Biochemist: The target is a co-chaperone DjlA N-terminal domain-containing protein from Bradymonadaceae: MFTYHLSYEEKEALLKLVGFLAQSDQDVSPEERKFVLDLAHDLNVSSEGAFDDLDGQNLESLCDAFQRDSAKRVAIVELVDLALADHEYFAEEKAAVRDVAEVMGISDDEVAKIEDWVARGQKWHEEGHRLLGLVGDQKVDV

The starting binder is a nanobody, numbered sequentially along its chain: QVQLQESGGGLVQPGGSLRLSCAASGTDSSFYFMGWYRQAPGKERELVASISRSGRQEYAESVEGRFTISRDNVKNTLYLQMNSLKPEDTAMYYCRDRGSNSWGQGTQVTVSS

The two are predicted to dock like this:
Amino acid sequence: MFTYHLSYEEKEALLKLVGFLAQSDQDVSPEERKFVLDLAHDLNVSSEGAFDDLDGQNLESLCDAFQRDSAKRVAIVELVDLALADHEYFAEEKAAVRDVAEVMGISDDEVAKIEDWVARGQKWHEEGHRLLGLVGDQKVDV
Amino acid sequence: QVQLQESGGGLVQPGGSLRLSCAASGTDSSFYFMGWYRQAPGKERELVASISRSGRQEYAESVEGRFTISRDNVKNTLYLQMNSLKPEDTAMYYCRDRGSNSWGQGTQVTVSS
């Protein structure tokens, strides 16, 4: 979506951040691993060490890779988009997005605007699929 | 490094109250993004309540209005006040430093029906 505004290093940092946030307990599920690997493919970055780097990392150090204001906001948009992918925004995902935003210095009001914008965009995209007769098994060739 | 130790669990009747505590040691900087999680037998661990560096709080829908997270930054202690307890609140409760992905060992809460 907007990841083309990110440098390669910022894309790698985004992947590591997603991997860090995806940990719901001490074990990484097959579904969480697949999710991170799919993201690495979409970003065209290496998935090497995405989960192996979790030891000794913390939220603040992972967010340091994002120095430009636009890069920070792109990262938040991508995190919100990932968290809303199944149309549910659980407390853990919401807390994770808001923690990242707090570290990056992005206000709760700005995050709320991004959350609303992403949710409306997903609804708009769904409406587009209905208009094209693609309800159910979605195929996106373009 | 952060080390976390939970206490305050126990057996309580439905409608009762418990207060959980989580003592943190090691560093103040790791006490910024904290949370309480729970895991019932055969279920996945879930976030119950979180508190951020600025004090922003989030609650699971199932506990909102009954549970209150709080923090004492002087004592480096996280609290969970649990009121109006229900049998479905029975679980192992864990303290987590979300900023470093550090977990405590857990304290058992059992609400008898």
């Amino acid at each position: 979506m907007f990841t083309y505004h990110l440098s390669y290093e910022e894309k790698e940092a985004l992947l590591k951040l997603v991997g860090f946030l995806a940990q719901s307990d001490q074990d990484v599920s097959p579904e969480e691993r697949k999710f991170v690997l799919d993201l690495a493919h979409d970003l065209n970055v290496s998935s090497e060490g995405a989960f192996d780097d979790l030891d000794g990392q913390n939220l603040e150090s992972l967010c340091d890779a994002f120095q430009r204001d636009s890069a920070k906001r792109v990262a938040i948009v991508e995190l919100v988009d990932l968290a809303l992918a199944d149309h549910e925004y659980f407390a853990e995902e919401k807390a994770a997005v808001r923690d990242v935003a707090e570290v990056m210095g992005i206000s709760d009001d700005e995050v709320a605007k991004i959350e609303d914008w992403v949710a409306r965009g997903q609804k708009w995209h769904e409406e587009g699929h209905r208009l094209l007769g693609l309800v159910g098994d979605q195929k996106v060739d373009v | 490094q952060v080390q976390l130790q939970e206490s305050g669990g126990g057996l309580v009747q439905p409608g009762g109250s418990l207060r959980l505590s989580c003592a943190a040691s090691g560093t103040d900087s790791s006490f910024y993004f904290m949370g309480w999680y729970r895991q019932a037998p055969g279920k996945e661990r879930e976030l119950v309540a979180s508190i951020s560096r600025s004090g922003r709080q989030e609650y699971a829908e199932s506990v909102e209005g009954r549970f209150t997270i709080s923090r004492d930054n002087v004592k480096n202690t996280l609290y969970l006040q649990m009121n109006s307890l229900k049998p479905e609140d029975t679980a192992m409760y864990y303290c987590r430093d979300r900023g470093s992905n550090s977990w405590g060992q857990g304290t058992q809460v059992t609400v008898s029906s």

Where do they meet?

Structural biologist: On a largely helical surface, where the target's acidic Glu60, Glu92, Asp99, Glu102 and Asp108 lie among its nonpolar Phe20, Leu59, Ala91, Ala95 and Val103. All structures and binding outcomes here are computed, not measured. Each trial is compared with the incumbent, the best design so far.

Biochemist: Take Phe33Trp/Ser54Tyr. In CDR1, Phe33 rests against the target's Leu59, Asp99, Glu102 and Val103; in CDR2, Ser54 hydrogen-bonds to its Glu102. True or false: the variant is predicted to bind less tightly than the incumbent.

Structural biologist: True, far less tightly, with no reliable pose. Both side chains grow, so crowding is plausible, but either could be responsible.

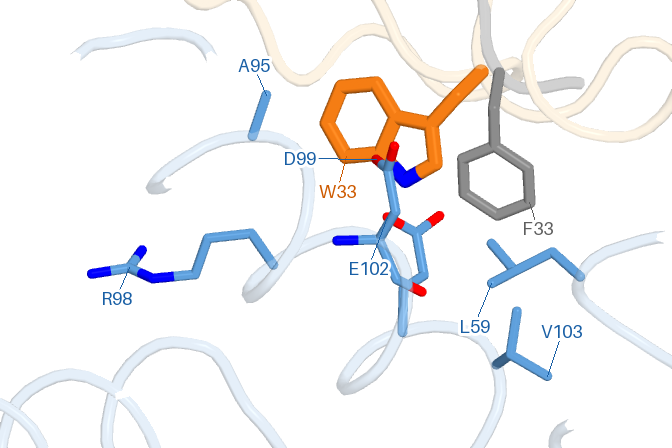
Phe33Trp overlaid on the incumbent's pose near target Leu59, Asp99, Glu102 and Val103, with the old side chain gray, the new orange and target residues blue. These views use one predicted model apiece and draw its polar contacts as dashes; the text goes by what most predictions agree on, which may be fewer bonds.

Biochemist: Next, Ser52Asn/Arg53Tyr. Both CDR2 residues hydrogen-bond to the target's Glu102, and Arg53 forms a salt bridge with its Glu60. Does this cost any predicted binding?

Structural biologist: Yes, a great deal, and the placement becomes uncertain. Tyrosine cannot replace arginine's charge, though the asparagine may also contribute.

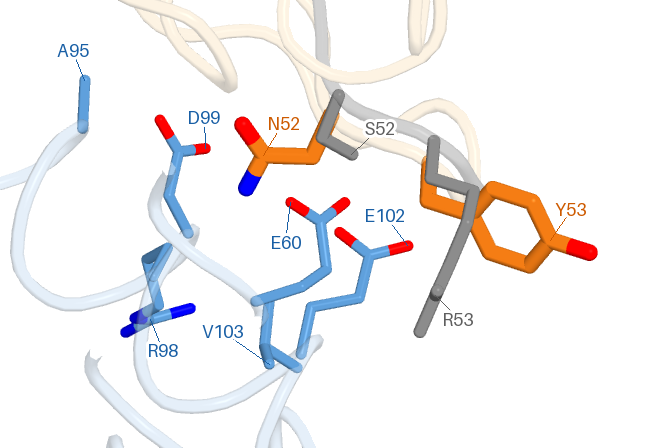
Ser52Asn/Arg53Tyr near target Glu60 and Glu102.

Biochemist: Ser52Phe/Arg96Lys changes that serine again, along with a CDR3 arginine that pairs with the target's Glu92 and hydrogen-bonds to its Gln23 backbone. True or false: the modelled binder no longer binds as well.

Structural biologist: True, it binds less well, and no dependable pose emerges. Lysine keeps the charge while phenylalanine removes a hydroxyl, so I suspect position 52.

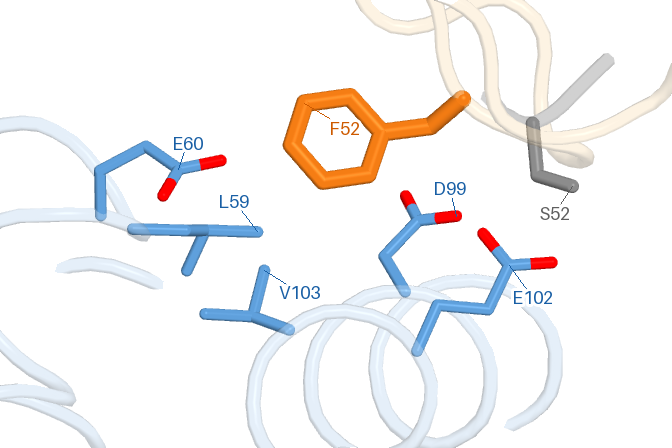
Ser52Phe near target Asp99, Glu102 and Val103.

Biochemist: In CDR3, Arg98 makes a salt bridge with the target's Asp99, while Ser100 grazes its Phe20, Gln57 and Asn58. Is predicted binding lost with Arg98Tyr/Ser100Phe?

Structural biologist: Yes, it declines sharply, leaving no trustworthy pose. Losing the salt bridge is a likely cause, though this pair cannot establish that.

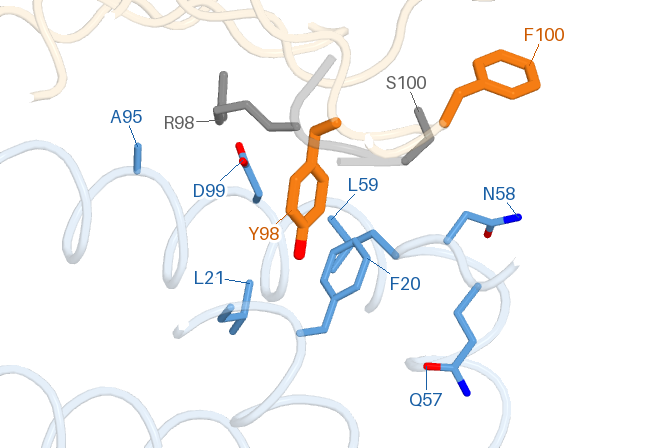
Arg98Tyr/Ser100Phe overlaid on the incumbent's pose near target Phe20, Asn58 and Asp99.

Biochemist: Phe33Leu/Asn101Ser alters the CDR1 ring and a CDR3 asparagine that touches the target's Phe20 and hydrogen-bonds to its backbone. Does it give better predicted affinity?

Structural biologist: No, much poorer, without a settled pose. Both replacements are smaller and may fall short of their partners.

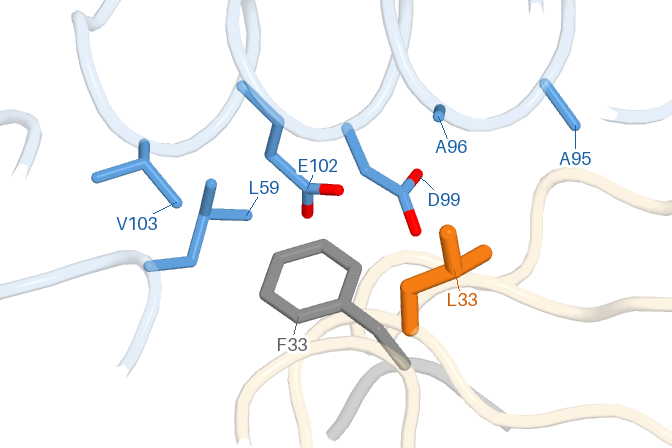
Phe33Leu near target Leu59, Asp99 and Val103.

Biochemist: Now Arg56Tyr. This CDR2 arginine forms salt bridges with the target's Asp99, Glu102 and Asp108, and both packs against and hydrogen-bonds to the target's Arg98. True or false: predicted binding weakens.

Structural biologist: True, drastically, and the binder cannot be placed with confidence. A neutral ring presumably cannot satisfy that cluster of carboxylates as a long, positive side chain does.

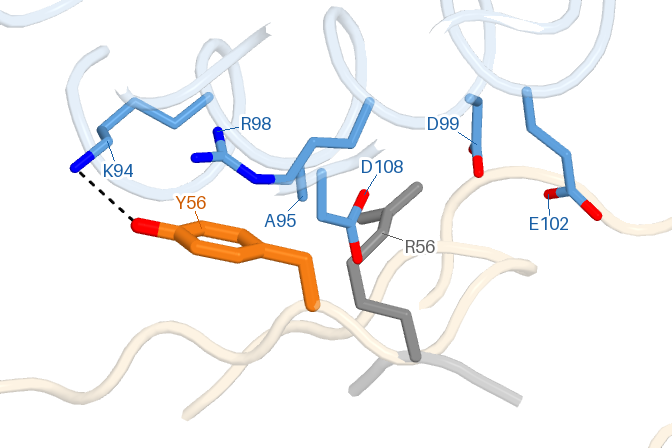
Arg56Tyr near target Arg98, Asp99, Glu102 and Asp108.

Biochemist: Ser52Thr changes only the serine that hydrogen-bonds to the target's Glu102. Is there a predicted cost?

Structural biologist: Yes, a large one, with no reliable pose. Threonine keeps the hydroxyl, so its extra methyl may disturb the bond's geometry or the loop. Size alone is no explanation, since the variant containing Phe52 suffers less.

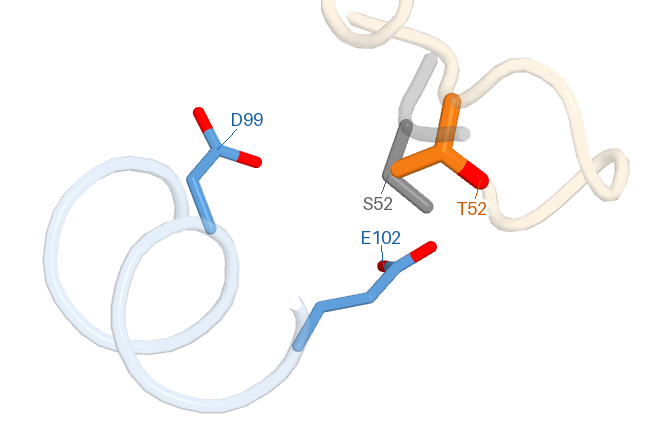
Ser52Thr overlaid on the incumbent's pose near target Asp99 and Glu102.

Biochemist: Phe33Leu/Arg96Phe replaces the ring beside the target's Val103 and the arginine paired with its Glu92. True or false: this is expected to bind less well than the incumbent.

Structural biologist: True, far less well, and the pose is uncertain. Both Leu33 variants fare badly, which casts suspicion on leucine, but this one also gives up a charge.

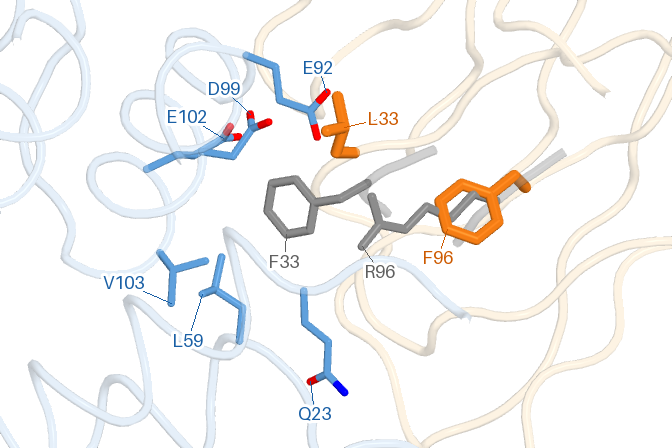
Phe33Leu/Arg96Phe near target Gln23, Leu59, Glu92 and Val103.

Biochemist: Ser54Trp/Arg98Asn changes the binder's contacts with the target's Glu102 and Asp99, respectively. Is binding lost in the prediction?

Structural biologist: Yes, heavily, with no convincing pose. Tryptophan lacks serine's hydroxyl and asparagine lacks arginine's charge; either loss might suffice.

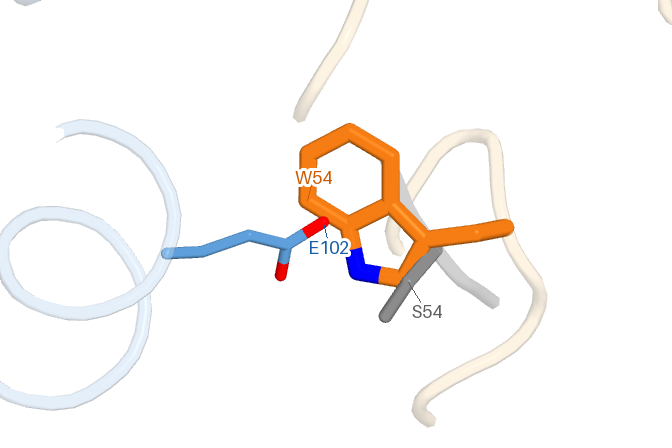
Ser54Trp overlaid on the incumbent's pose near target Glu102.

Biochemist: Consider Arg96Lys/Gly99Leu. Arg96 engages the target's Gln23 and Glu92, and Gly99, also in CDR3, makes a backbone-to-backbone hydrogen bond with its Leu59. Is predicted affinity better?

Structural biologist: Yes, better, and this becomes the incumbent. Leu99 keeps the backbone bond and adds packing against the target's Leu59 and Glu60. Lys96 gives up arginine's partners to touch the target's Ser24 and hydrogen-bond to its backbone. Elsewhere, Phe33 loses the target's Leu59, and Arg53 loses one hydrogen bond to its Glu102. Leucine burying nonpolar surface could explain the gain, although neither substitution is isolated.

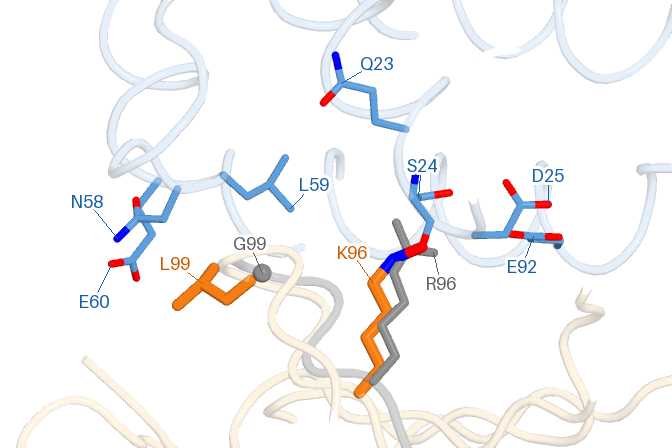
Arg96Lys/Gly99Leu near target Ser24, Leu59, Glu60 and Glu92.

Biochemist: On that design, Ser100Tyr replaces the serine that only brushes the target's Phe20, Gln57 and Asn58. True or false: the variant is predicted to bind less tightly.

Structural biologist: False; it binds more tightly, and Tyr100 is carried forward. The ring lies against the target's Asn58, and the binder's Asn101 gains a hydrogen bond to the target's Gln23. Tyrosine probably reaches surface that serine leaves uncovered. That also points toward Arg98Tyr as the trouble in the earlier pairing with Phe100.

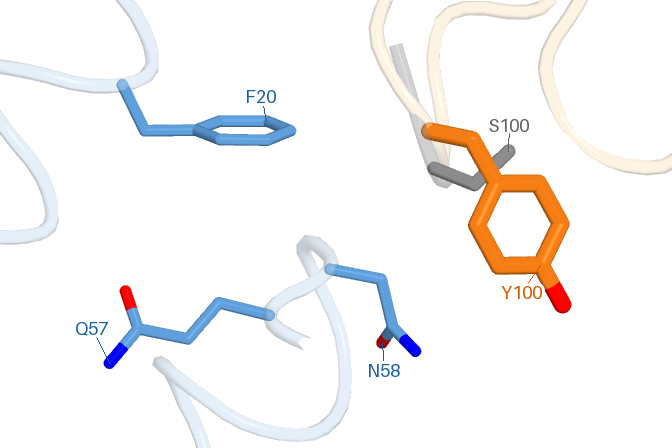
Ser100Tyr near target Phe20, Gln57 and Asn58.

Biochemist: The binder's Arg98 now touches the target's Ala95 as well as pairing with its Asp99. Does Arg98Met cost any predicted binding?

Structural biologist: Yes, a lot, and the pose is no longer dependable. Methionine is long and flexible but neutral. Together with the tyrosine and asparagine variants, this suggests the positive charge matters.

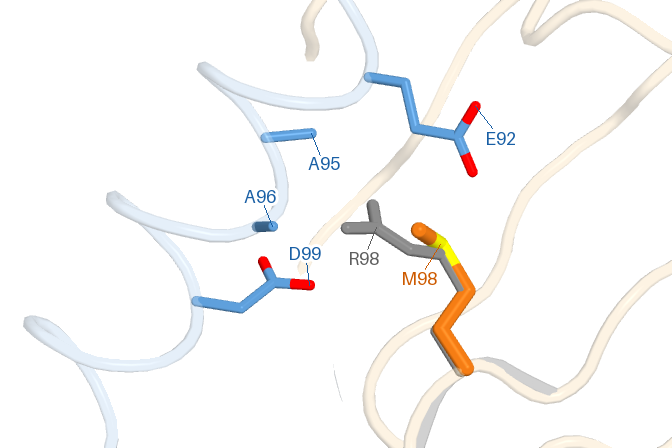
Arg98Met overlaid on the incumbent's pose near target Glu92, Ala95 and Asp99.

Biochemist: Then Tyr32Leu/Glu58Ile. In CDR1, Tyr32 has no consistent target contact; in CDR2, Glu58 lies against the target's Lys94 and Ala95. True or false: modelled binding falls below the incumbent's.

Structural biologist: False; it improves, and both substitutions are kept. Ile58 packs against the target's Ala91, Lys94, Ala95 and Arg98, while Leu32 just grazes its Glu60. Asn101 loses its bond to the target's Gln23. Isoleucine likely suits the alanines and the hydrocarbon stems of those basic residues, and removing a negative charge may help on this acidic surface. Leu32 could still share the credit.

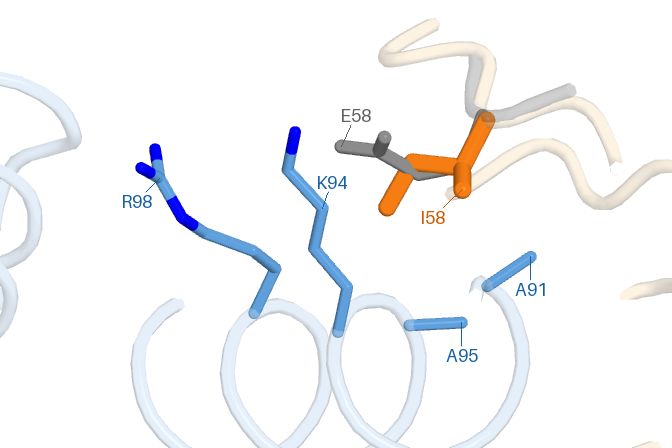
Glu58Ile near target Ala91, Lys94, Ala95 and Arg98.

Biochemist: In Ser29Val/Lys96Arg, the CDR1 serine has no lasting target contact, and the lysine by now only skims the target's Ser24. Is predicted binding lost?

Structural biologist: No, it is roughly preserved, and the incumbent stays. Val29 makes no regular contact. Arg96 recovers the target's Gln23 and Glu92, but Arg53 loses its backbone hydrogen bond to the target's Glu102, and Asn101 its bond to the target's Phe20. These may cancel out. The tie also suggests that Leu99 drove the earlier gain more than Lys96 did.

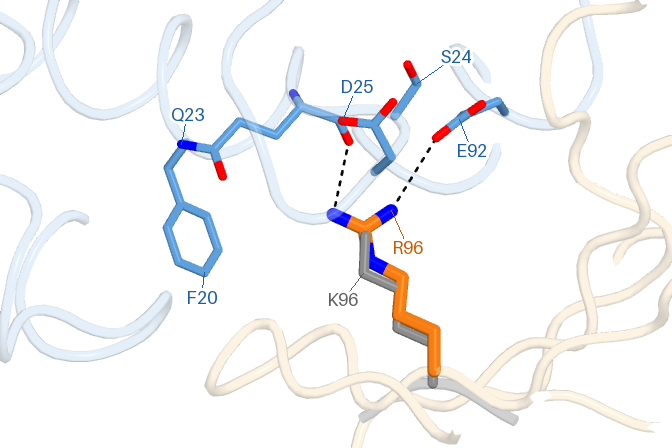
Lys96Arg near target Gln23, Ser24 and Glu92.

Biochemist: Phe33Ala removes the ring resting on the target's Asp99, Glu102 and Val103. Does it give better predicted affinity?

Structural biologist: No, poorer, so Phe33 stays. Alanine scarcely reaches the target's Asp99. The binder's Ile58 also loses contact with the target's Arg98, and Leu99 with its Glu60. The ring seems to fill space and steady the surrounding interface.

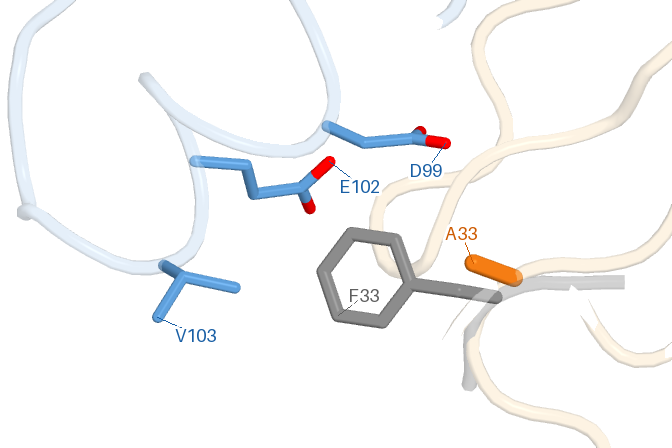
Phe33Ala near target Asp99, Glu102 and Val103.

Biochemist: Phe31Leu changes a CDR1 residue with no persistent target contact. True or false: it is predicted to bind less tightly.

Structural biologist: False; binding is roughly equal, and the incumbent stands. Leucine makes no sustained contact either, which probably explains the indifference.

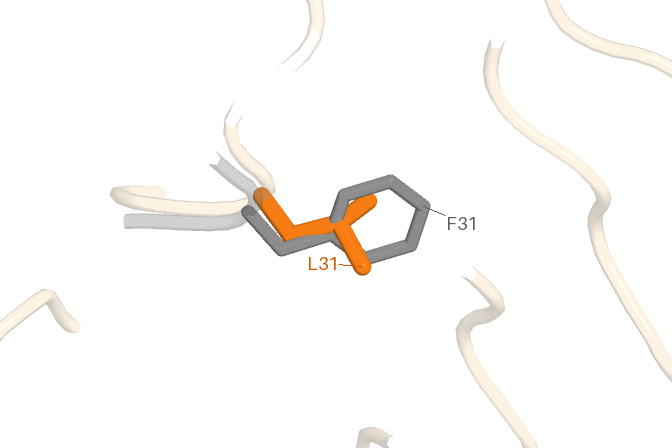
Phe31Leu, with no target residue close enough to draw.

Biochemist: Which design comes out best overall?

Structural biologist: The one carrying Tyr32Leu/Glu58Ile/Arg96Lys/Gly99Leu/Ser100Tyr, with a confidently modelled interface and far better predicted binding than the start: QVQLQESGGGLVQPGGSLRLSCAASGTDSSFLFMGWYRQAPGKERELVASISRSGRQIYAESVEGRFTISRDNVKNTLYLQMNSLKPEDTAMYYCKDRLYNSWGQGTQVTVSS

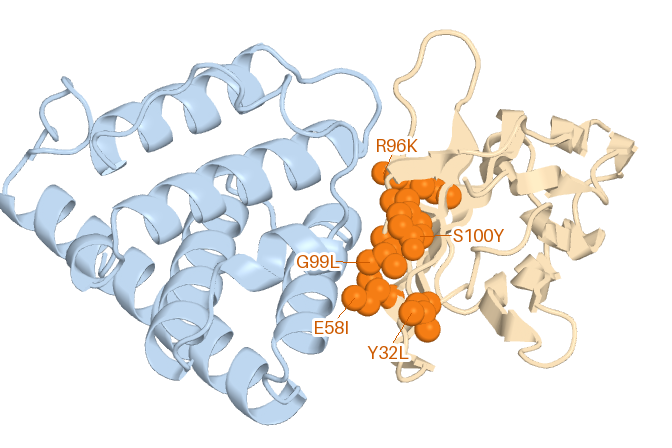
The final complex, with the target pale blue, the binder pale orange and side chains differing from the start as orange spheres.

Biochemist: So what does this target want from a binder?

Structural biologist: The predictions favor positive charges facing its acids. In the final model, the binder's Arg98 pairs with the target's Glu92 and Asp99, Arg56 with its Asp108, and Arg53 with its Glu60, though Arg53 is never changed alone. The binder's small Ser52 and Ser54 hydrogen-bond to the target's Glu102, with Phe33 packed alongside. Asn101 holds the target's Phe20, while framework Tyr37, Arg45, Leu47 and Trp103 add further contact.

Around those anchors, the predictions favor more packing: aliphatic side chains at binder positions 58 and 99, each introduced as part of a pair, and tyrosine at 100. Position 96 appears to accept lysine or arginine, and positions 29 and 31 tolerate the substitutions tried. They argue against neutralizing the binder's Arg56 or Arg98, stripping away the Phe33 ring, or replacing Ser52 even with threonine, and, less certainly, against bulky aromatics at 54.